# Shaping a minibinder against a Chloroflexota MPN domain protein

A tryptophan, set in a helix between a proline and a run of acidic residues, is the landmark of this site on an MPN domain-containing protein from Chloroflexota. A 77-residue minibinder lays two helices across it. All structures here are computed, so read every effect on binding as a prediction, not a measurement.

Target sequence: MKIELSKALQQDIFKQMEGTFPNEGGGFLLGSKSGDTVSIVDVIQIENTFETEEQYHRYAMSPKNWADMEDTADDRGLTLVGYYHSHPDSPAIPSEYDRVHALPNFVYIISSVMSGKAVEMLVWLLRDDRSAFDAQELVVQP

Starting binder: NEEVEELKKENKEELEDFLKHVARKLERLRKKHGNSPELIRAFLEYYLSVYNFLVMMAKEEVEELKEKLKKEEKKKQ

In silico complex, binder last:
């Protein structure tokens, strides 16, 4: 699968994730899907503050928040196509926690933020049987 | 435990509201494109996968609360 986003949007995501360091940051990816290509054109950052990382993820993936994000995407003429988050001081590789808490056919962007600097962005798709993530082609457009 | 049962009730209500949300989206699809079997099937397949995912997340939330309460009991003597 080919995943497209603009350079400007990639830099905005990097800034968000550098800004939340040393904590995980993230949000939802908005765009459209056509054939084997997902075009990401907007994001919704999750800015809520919670006492624990578990509470943060639970809020992001609740039925209420999902419906709210879909309504937001609809209002912008887009669809909810994925999720992005940072790995502070770790590689942009999905963890076991990421695998267990992922949706098939949903795009996952992971950015590695090393010592407060975003250094890598990789894109992942969970297999239909949920056994592993497969890396996808990231196309950064001017 | 009363805290666990309250969370389960809240999760059930949120999942029911999500299904109402899906029903509204389906009605908009039907109004825009008619009763195309292909589009309705694709819609249902997608939202079944999302619903199953959200149910899984809700169940894990309950298990996380149970584990938190167990840790609090051990910490308090």
């Amino acid at each position: 699968m080919k995943i497209e986003l603009s350079k400007a949007l990639q830099q905005d995501i990097f800034k968000q994730m550098e800004g939340t360091f040393p904590n995980e940051g993230g949000g939802f990816l908005l765009g459209s899907k056509s054939g084997d290509t997902v075009s990401i054109v907007d994001v919704i950052q999750i800015e809520n503050t919670f006492e624990t990382e578990e509470q943060y993820h639970r809020y992001a993936m609740s039925p209420k928040n999902w419906a709210d994000m879909e309504d937001t995407a609809d209002d912008r003429g887009l669809t909810l196509v994925g999720y992005y988050h940072s790995h502070p001081d770790s590689p942009a590789i999905p963890s076991e926690y990421d695998r267990v808490h992922a949706l098939p056919n949903f795009v996952y962007i992971i950015s590695s933020v090393m010592s407060g600097k975003a250094v890598e962005m990789l894109v992942w798709l969970l297999r239909d049987d949920r056994s592993a993530f497969d890396a996808q082609e990231l196309v950064v457009q001017p | 435990n009363e805290e666990v049962e309250e969370l389960k009730k809240e999760n059930k209500e949120e999942l029911e509201d999500f299904l109402k949300h899906v029903a509204r989206k389906l009605e908009r699809l039907r109004k825009k494109h008619g009763n195309s079997p292909e589009l309705i099937r694709a819609f249902l397949e997608y939202y079944l996968s999302v619903y199953n995912f959200l149910v899984m997340m809700a169940k894990e939330e309950v298990e996380e609360l149970k584990e938190k309460l167990k840790k609090e009991e051990k910490k308090k003597q």

Binder helix 1 runs along target P63, W66, A67, E70 and D74. Helix 2 also covers target W66 and reaches the target's H57, R58, M61, H101 and L103. Each round edits the best design so far and is judged against it.

## The polar end of helix 2

Q: What does E60P do in binder helix 2?

A: Predicted affinity is about unchanged, and the edit is not kept. Binder E60 rests against target H101 and hydrogen-bonds to it, whereas proline makes no lasting contact. That interaction appears dispensable.

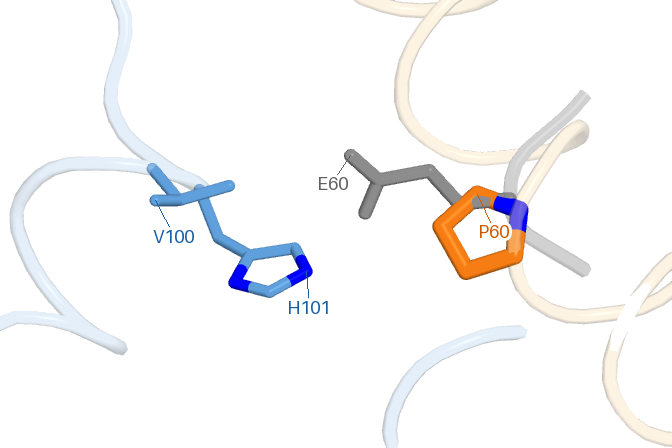
E60P near target V100 and H101, with the old side chain gray, the new one orange and target residues blue. Throughout, dashed lines are the polar contacts of just the one model drawn; the text follows the consensus of the predictions, so the two can differ.

Q: How does E64Q fare, one turn further along?

A: It ranks about the same, so E64 stays. The neutral amide gives up a salt bridge with target R58 and only grazes target E54. The bridge may add little, as often happens when water competes for both charges.

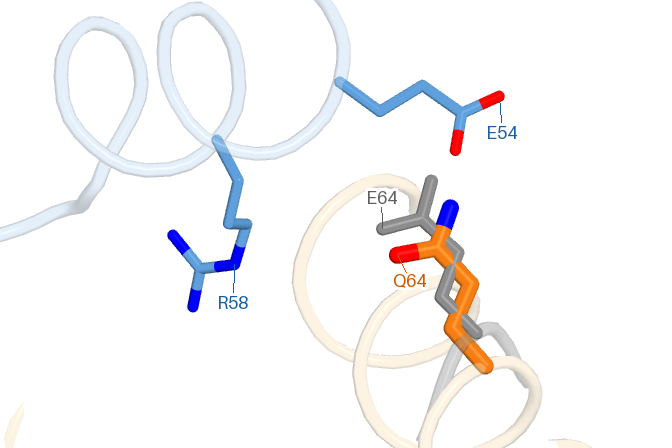
E64Q beside target E54 and R58.

## Helix 1 around target P63 and W66

Q: What follows from L15T in binder helix 1?

A: The variant is predicted to bind more weakly and is dropped. Leucine lies against target P63, while the shorter, more polar threonine has no stable contact. The proline ring probably favors a nonpolar neighbor long enough to reach it.

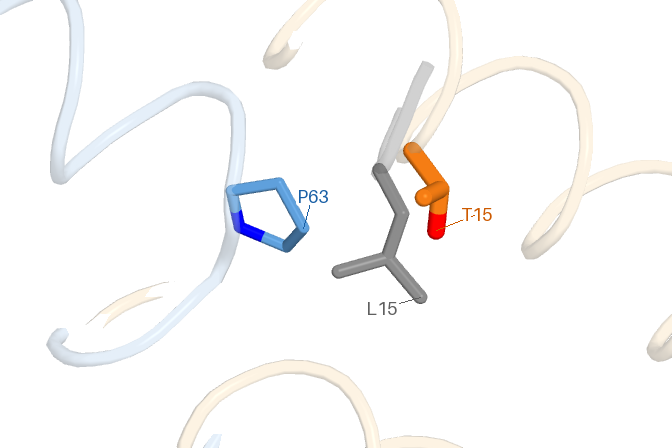
L15T next to target P63.

Q: What is the effect of F18E?

A: The predicted effect is strongly negative, and F18 stays. Phenylalanine sits against target W66, but the glutamate variant cannot be placed on the target with confidence, so its contacts are unknown. Putting a charge where two aromatic rings meet is a likely cause.

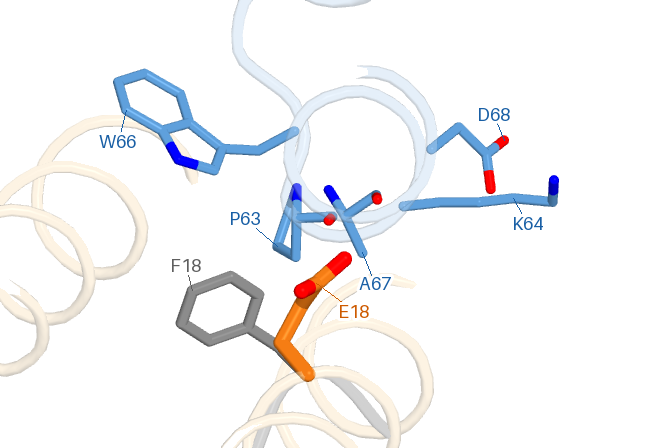
F18E, laid onto the earlier design's pose, with target P63, W66, A67 and their neighbors.

Q: And F18L, at the same position?

A: This is a poorer predicted binder and is set aside. Leucine still meets target W66, and some contacts appear elsewhere, but binder F53 loses target M61, binder M57 loses target H57, and binder E60 loses its hydrogen bond. A smaller side chain may seat the binder differently.

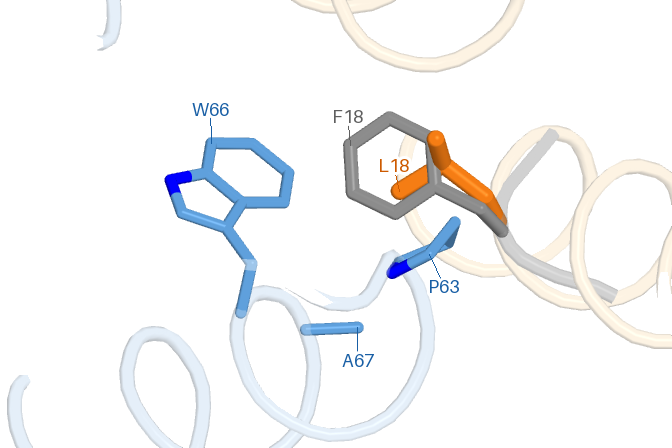
F18L facing target P63, W66 and A67.

Q: What happens with L19K, next door?

A: The edit is expected to enhance affinity and joins the best design so far. Neither leucine nor lysine holds a contact with the target, although binder F18 now reaches target P63 as well as W66. The benefit may be indirect; direct contacts do not explain it.

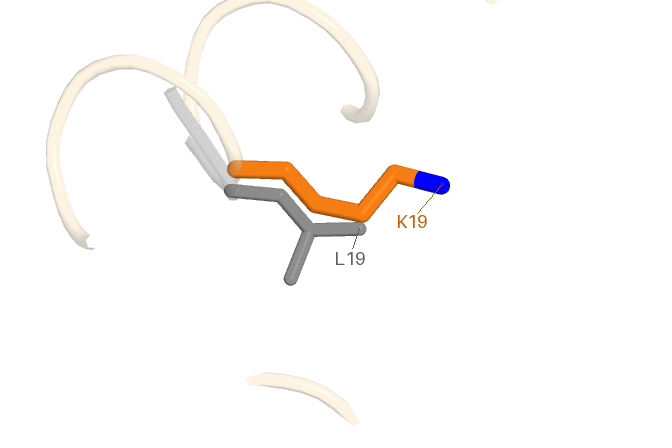
L19K, with no target residue near enough to be drawn.

Q: With K19 in place, how does F18M compare?

A: It ranks far worse, and phenylalanine remains. Methionine touches target W66 but not P63. Despite new contacts with target E70 and D71, binder L15 loses target P63 and binder H21 loses its hydrogen bond to target E70. Together, the replacements suggest that this position needs a broad aromatic ring, beyond simply being nonpolar.

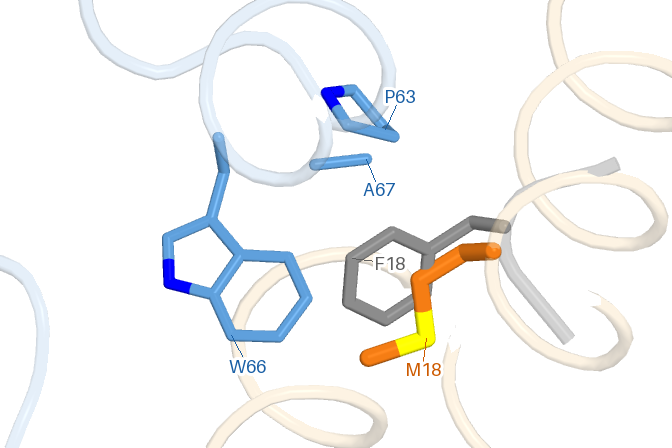
F18M alongside target P63, W66 and A67.

## Helix 2 across the middle of the site

Q: What comes of M57A in binder helix 2?

A: It is expected to reduce affinity sharply and is discarded. Methionine nestles among target H57, R58, M61 and H101, whereas alanine just brushes R58. Binder L54 also loses target W66. Shortening the side chain probably leaves a hollow in the interface.

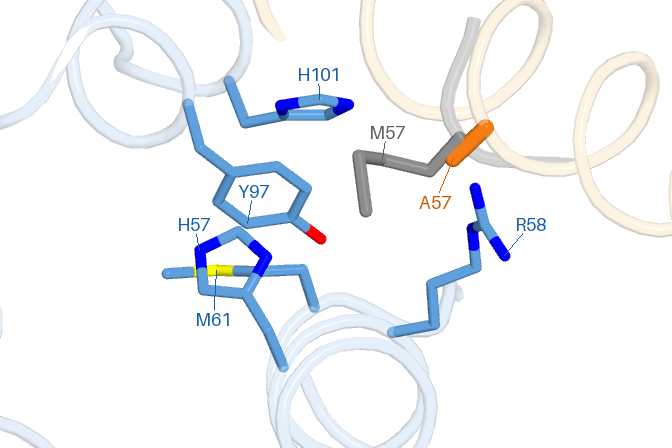
M57A among target H57, R58, M61, Y97 and H101.

Q: How does the neighboring edit M56K turn out?

A: The predicted effect is negative, so M56 stays. Methionine lies against target H101. Lysine instead hydrogen-bonds to the backbone of target V100 and brings its positive charge close to target R130. Repulsion and lost packing plausibly outweigh the new bond.

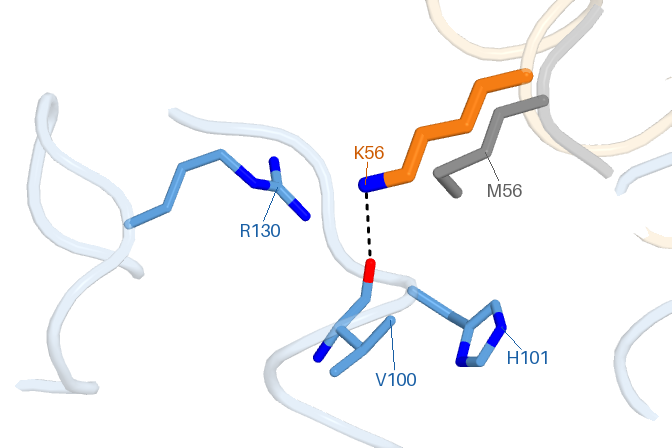
M56K near target V100, H101 and R130.

Q: What about L54I, a swap between isomers?

A: The variant is predicted to bind more weakly and is not kept. Leucine spans target P63 and W66, but isoleucine reaches only P63. Among other shifts, binder L15 and F18 both lose target P63. Isoleucine branches close to the backbone, a shape that may fit this space poorly.

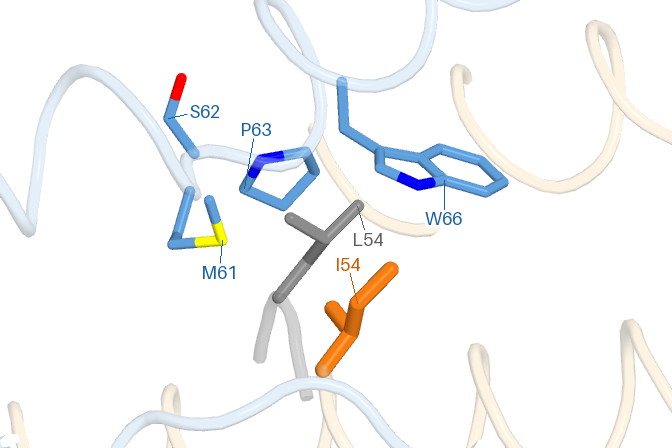
L54I with target M61, S62, P63 and W66.

Q: What does removing a hydroxyl through Y46F do?

A: The design ranks worse, and Y46 is retained. Tyrosine only skims target W66, E70 and F106, while phenylalanine has no persistent contact. Binder F18 also loses target P63. Such faint contacts at the edited position offer no firm explanation.

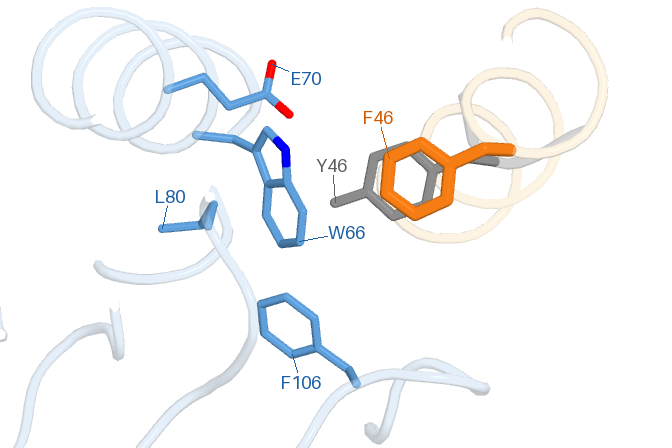
Y46F near target W66, E70, L80 and F106.

Q: How does V50Q fare?

A: It is a much poorer predicted binder, so valine stays. Glutamine keeps valine's contact with target W66 and adds packing and a backbone hydrogen bond at target P104. Nearby binder residues gain contacts with that loop too, but binder L15 and F18 lose target P63, and binder F53 loses target M61. The longer, polar side chain may draw the binder toward the loop at the expense of more useful packing.

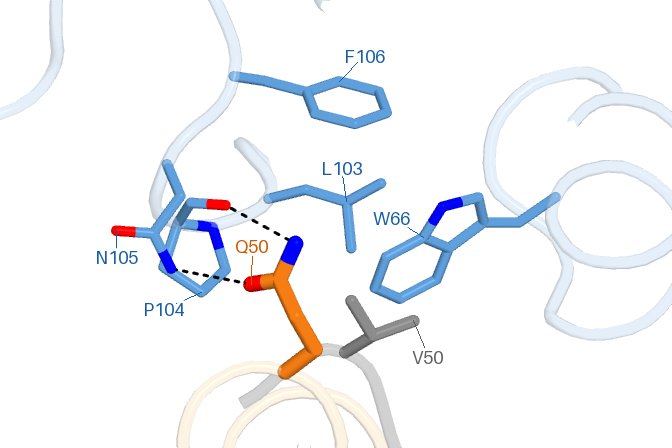
V50Q with target W66 and the residues from L103 to F106.

## Both helices along target P63 to D74

Q: Back on binder helix 1, what does E14V do?

A: The edit is expected to reduce affinity and is dropped. Valine touches target P63, as glutamate does, but the whole binder shifts. It gains contacts at target P104 and N105, while binder L15 and F18 leave target P63 and binder F53 leaves target M61. Valine's bulk near the backbone may cause the displacement.

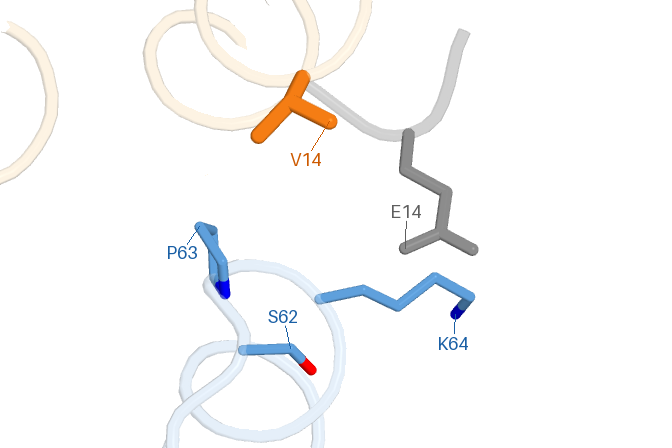
E14V beside target S62, P63 and K64.

Q: What is the result of L54M in helix 2?

A: The variant is predicted to bind more tightly, and M54 is carried forward with K19. Like leucine, methionine touches both target P63 and W66, though binder L15 loses its contact with P63. The contacts alone do not explain the gain. An unbranched, flexible chain may settle against the two rings better than leucine or isoleucine can.

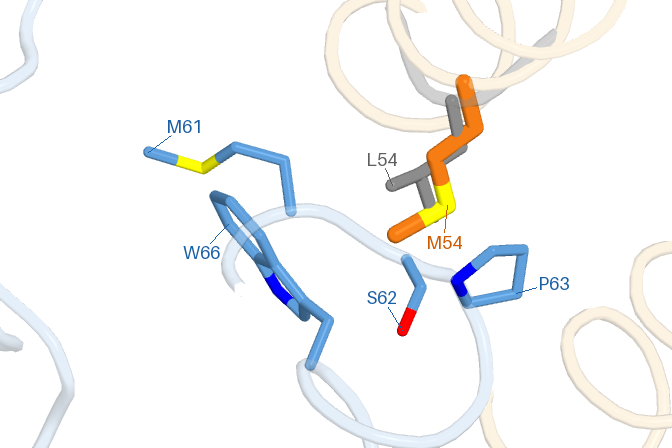
L54M facing target M61, S62, P63 and W66.

Q: How does K25R in helix 1 compare?

A: The predicted effect is neutral, so K25 stays. Lysine already lies against target E70 and forms a salt bridge with target D74; arginine bridges to both. Either positive residue seems to suit this acidic patch, with no evident reward for the extra bridge.

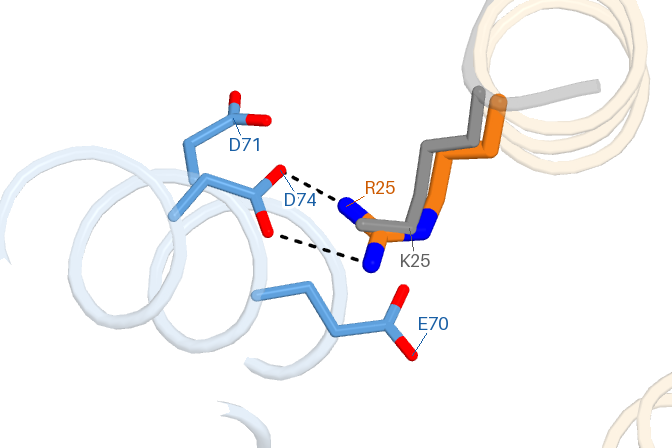
K25R opposite target E70, D71 and D74.

Q: What happens with E14A?

A: It ranks about the same, leaving the best design so far unchanged. Alanine preserves the contact with target P63. Glutamate's charge therefore seems unnecessary, which supports the idea that valine's difficulty is its shape.

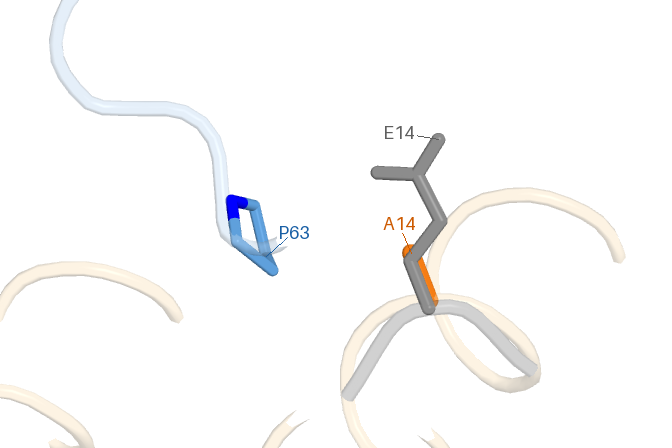
E14A next to target P63.

## Helix 2 beside target H101 to F106

Q: What do E14A and F53L do together?

A: The pair is expected to enhance affinity, and both edits are kept. Binder A14 still meets target P63. On helix 2, L53 retains phenylalanine's contacts with target H101 and L103 but gives up target M61, which binder M57 picks up. Binder M56 gains target V100, and binder L15 regains target P63.

Because E14A alone changes little, the comparison points to F53L, whose smaller side chain may let its neighbors settle closer. F53L is not tried alone, however, so the benefit could depend on the pairing.

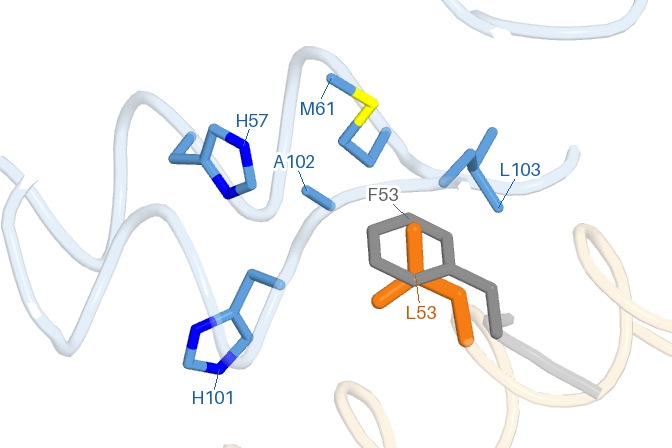
F53L among target H57, M61, H101, A102 and L103.

Q: What is the effect of Y46M?

A: Predicted affinity stays about level, and the edit is not adopted. Methionine loses tyrosine's glancing contacts with target W66, E70 and F106. Since Y46F ranks worse in an earlier design, it is tempting to call the hydroxyl essential, but methionine lacks it too. The contacts leave the difference unexplained.

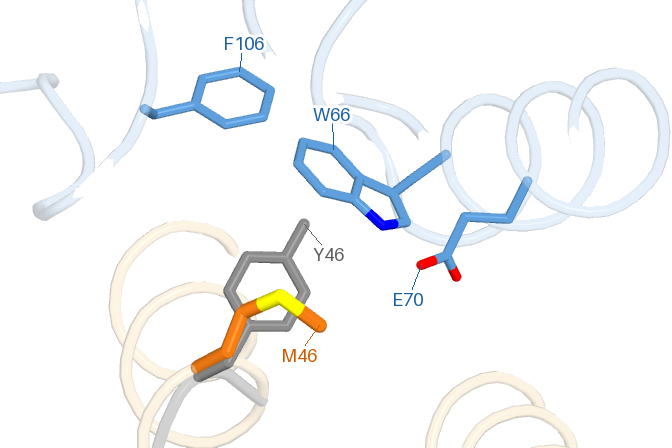
Y46M near target W66, E70 and F106.

## The whole interface

The best design overall carries E14A, L19K, F53L and L54M. It ranks far better than the starting binder, and its interface is predicted with confidence.

Final binder: NEEVEELKKENKEALEDFKKHVARKLERLRKKHGNSPELIRAFLEYYLSVYNLMVMMAKEEVEELKEKLKKEEKKKQ

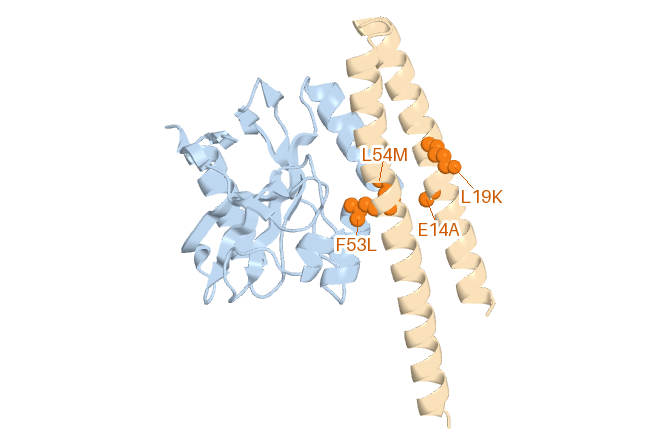
The final complex, with the target pale blue, the binder pale orange and side chains that differ from the start as orange spheres.

The predictions favor a closely fitted nonpolar surface over target P63 and W66. On the binder, that means an aromatic ring at 18, leucine at 15, a compact valine at 50 and a flexible methionine at 54. Beside target H101, they favor a long side chain at binder 57 that also reaches target H57, R58 and M61, with methionine at binder 56. Leucine suits binder 53, at least when paired with alanine at 14.

Around this core, binder H21 and Y47 hydrogen-bond to target E70, though neither is tested by an edit. Lysine or arginine at binder 25 complements the acidic patch, and binder E60 and E64 each tolerate the replacement tried. Away from direct contact, lysine is preferred to leucine at binder 19.

The predictions argue against removing the ring at binder 18, shortening 57, placing branches near the backbone at 14, 15 or 54, and using phenylalanine at 46. They also disfavor a positive charge at binder 56, close to target R130, and a long polar side chain at binder 50. In both cases, a new hydrogen bond appears to be a poor trade for nonpolar packing.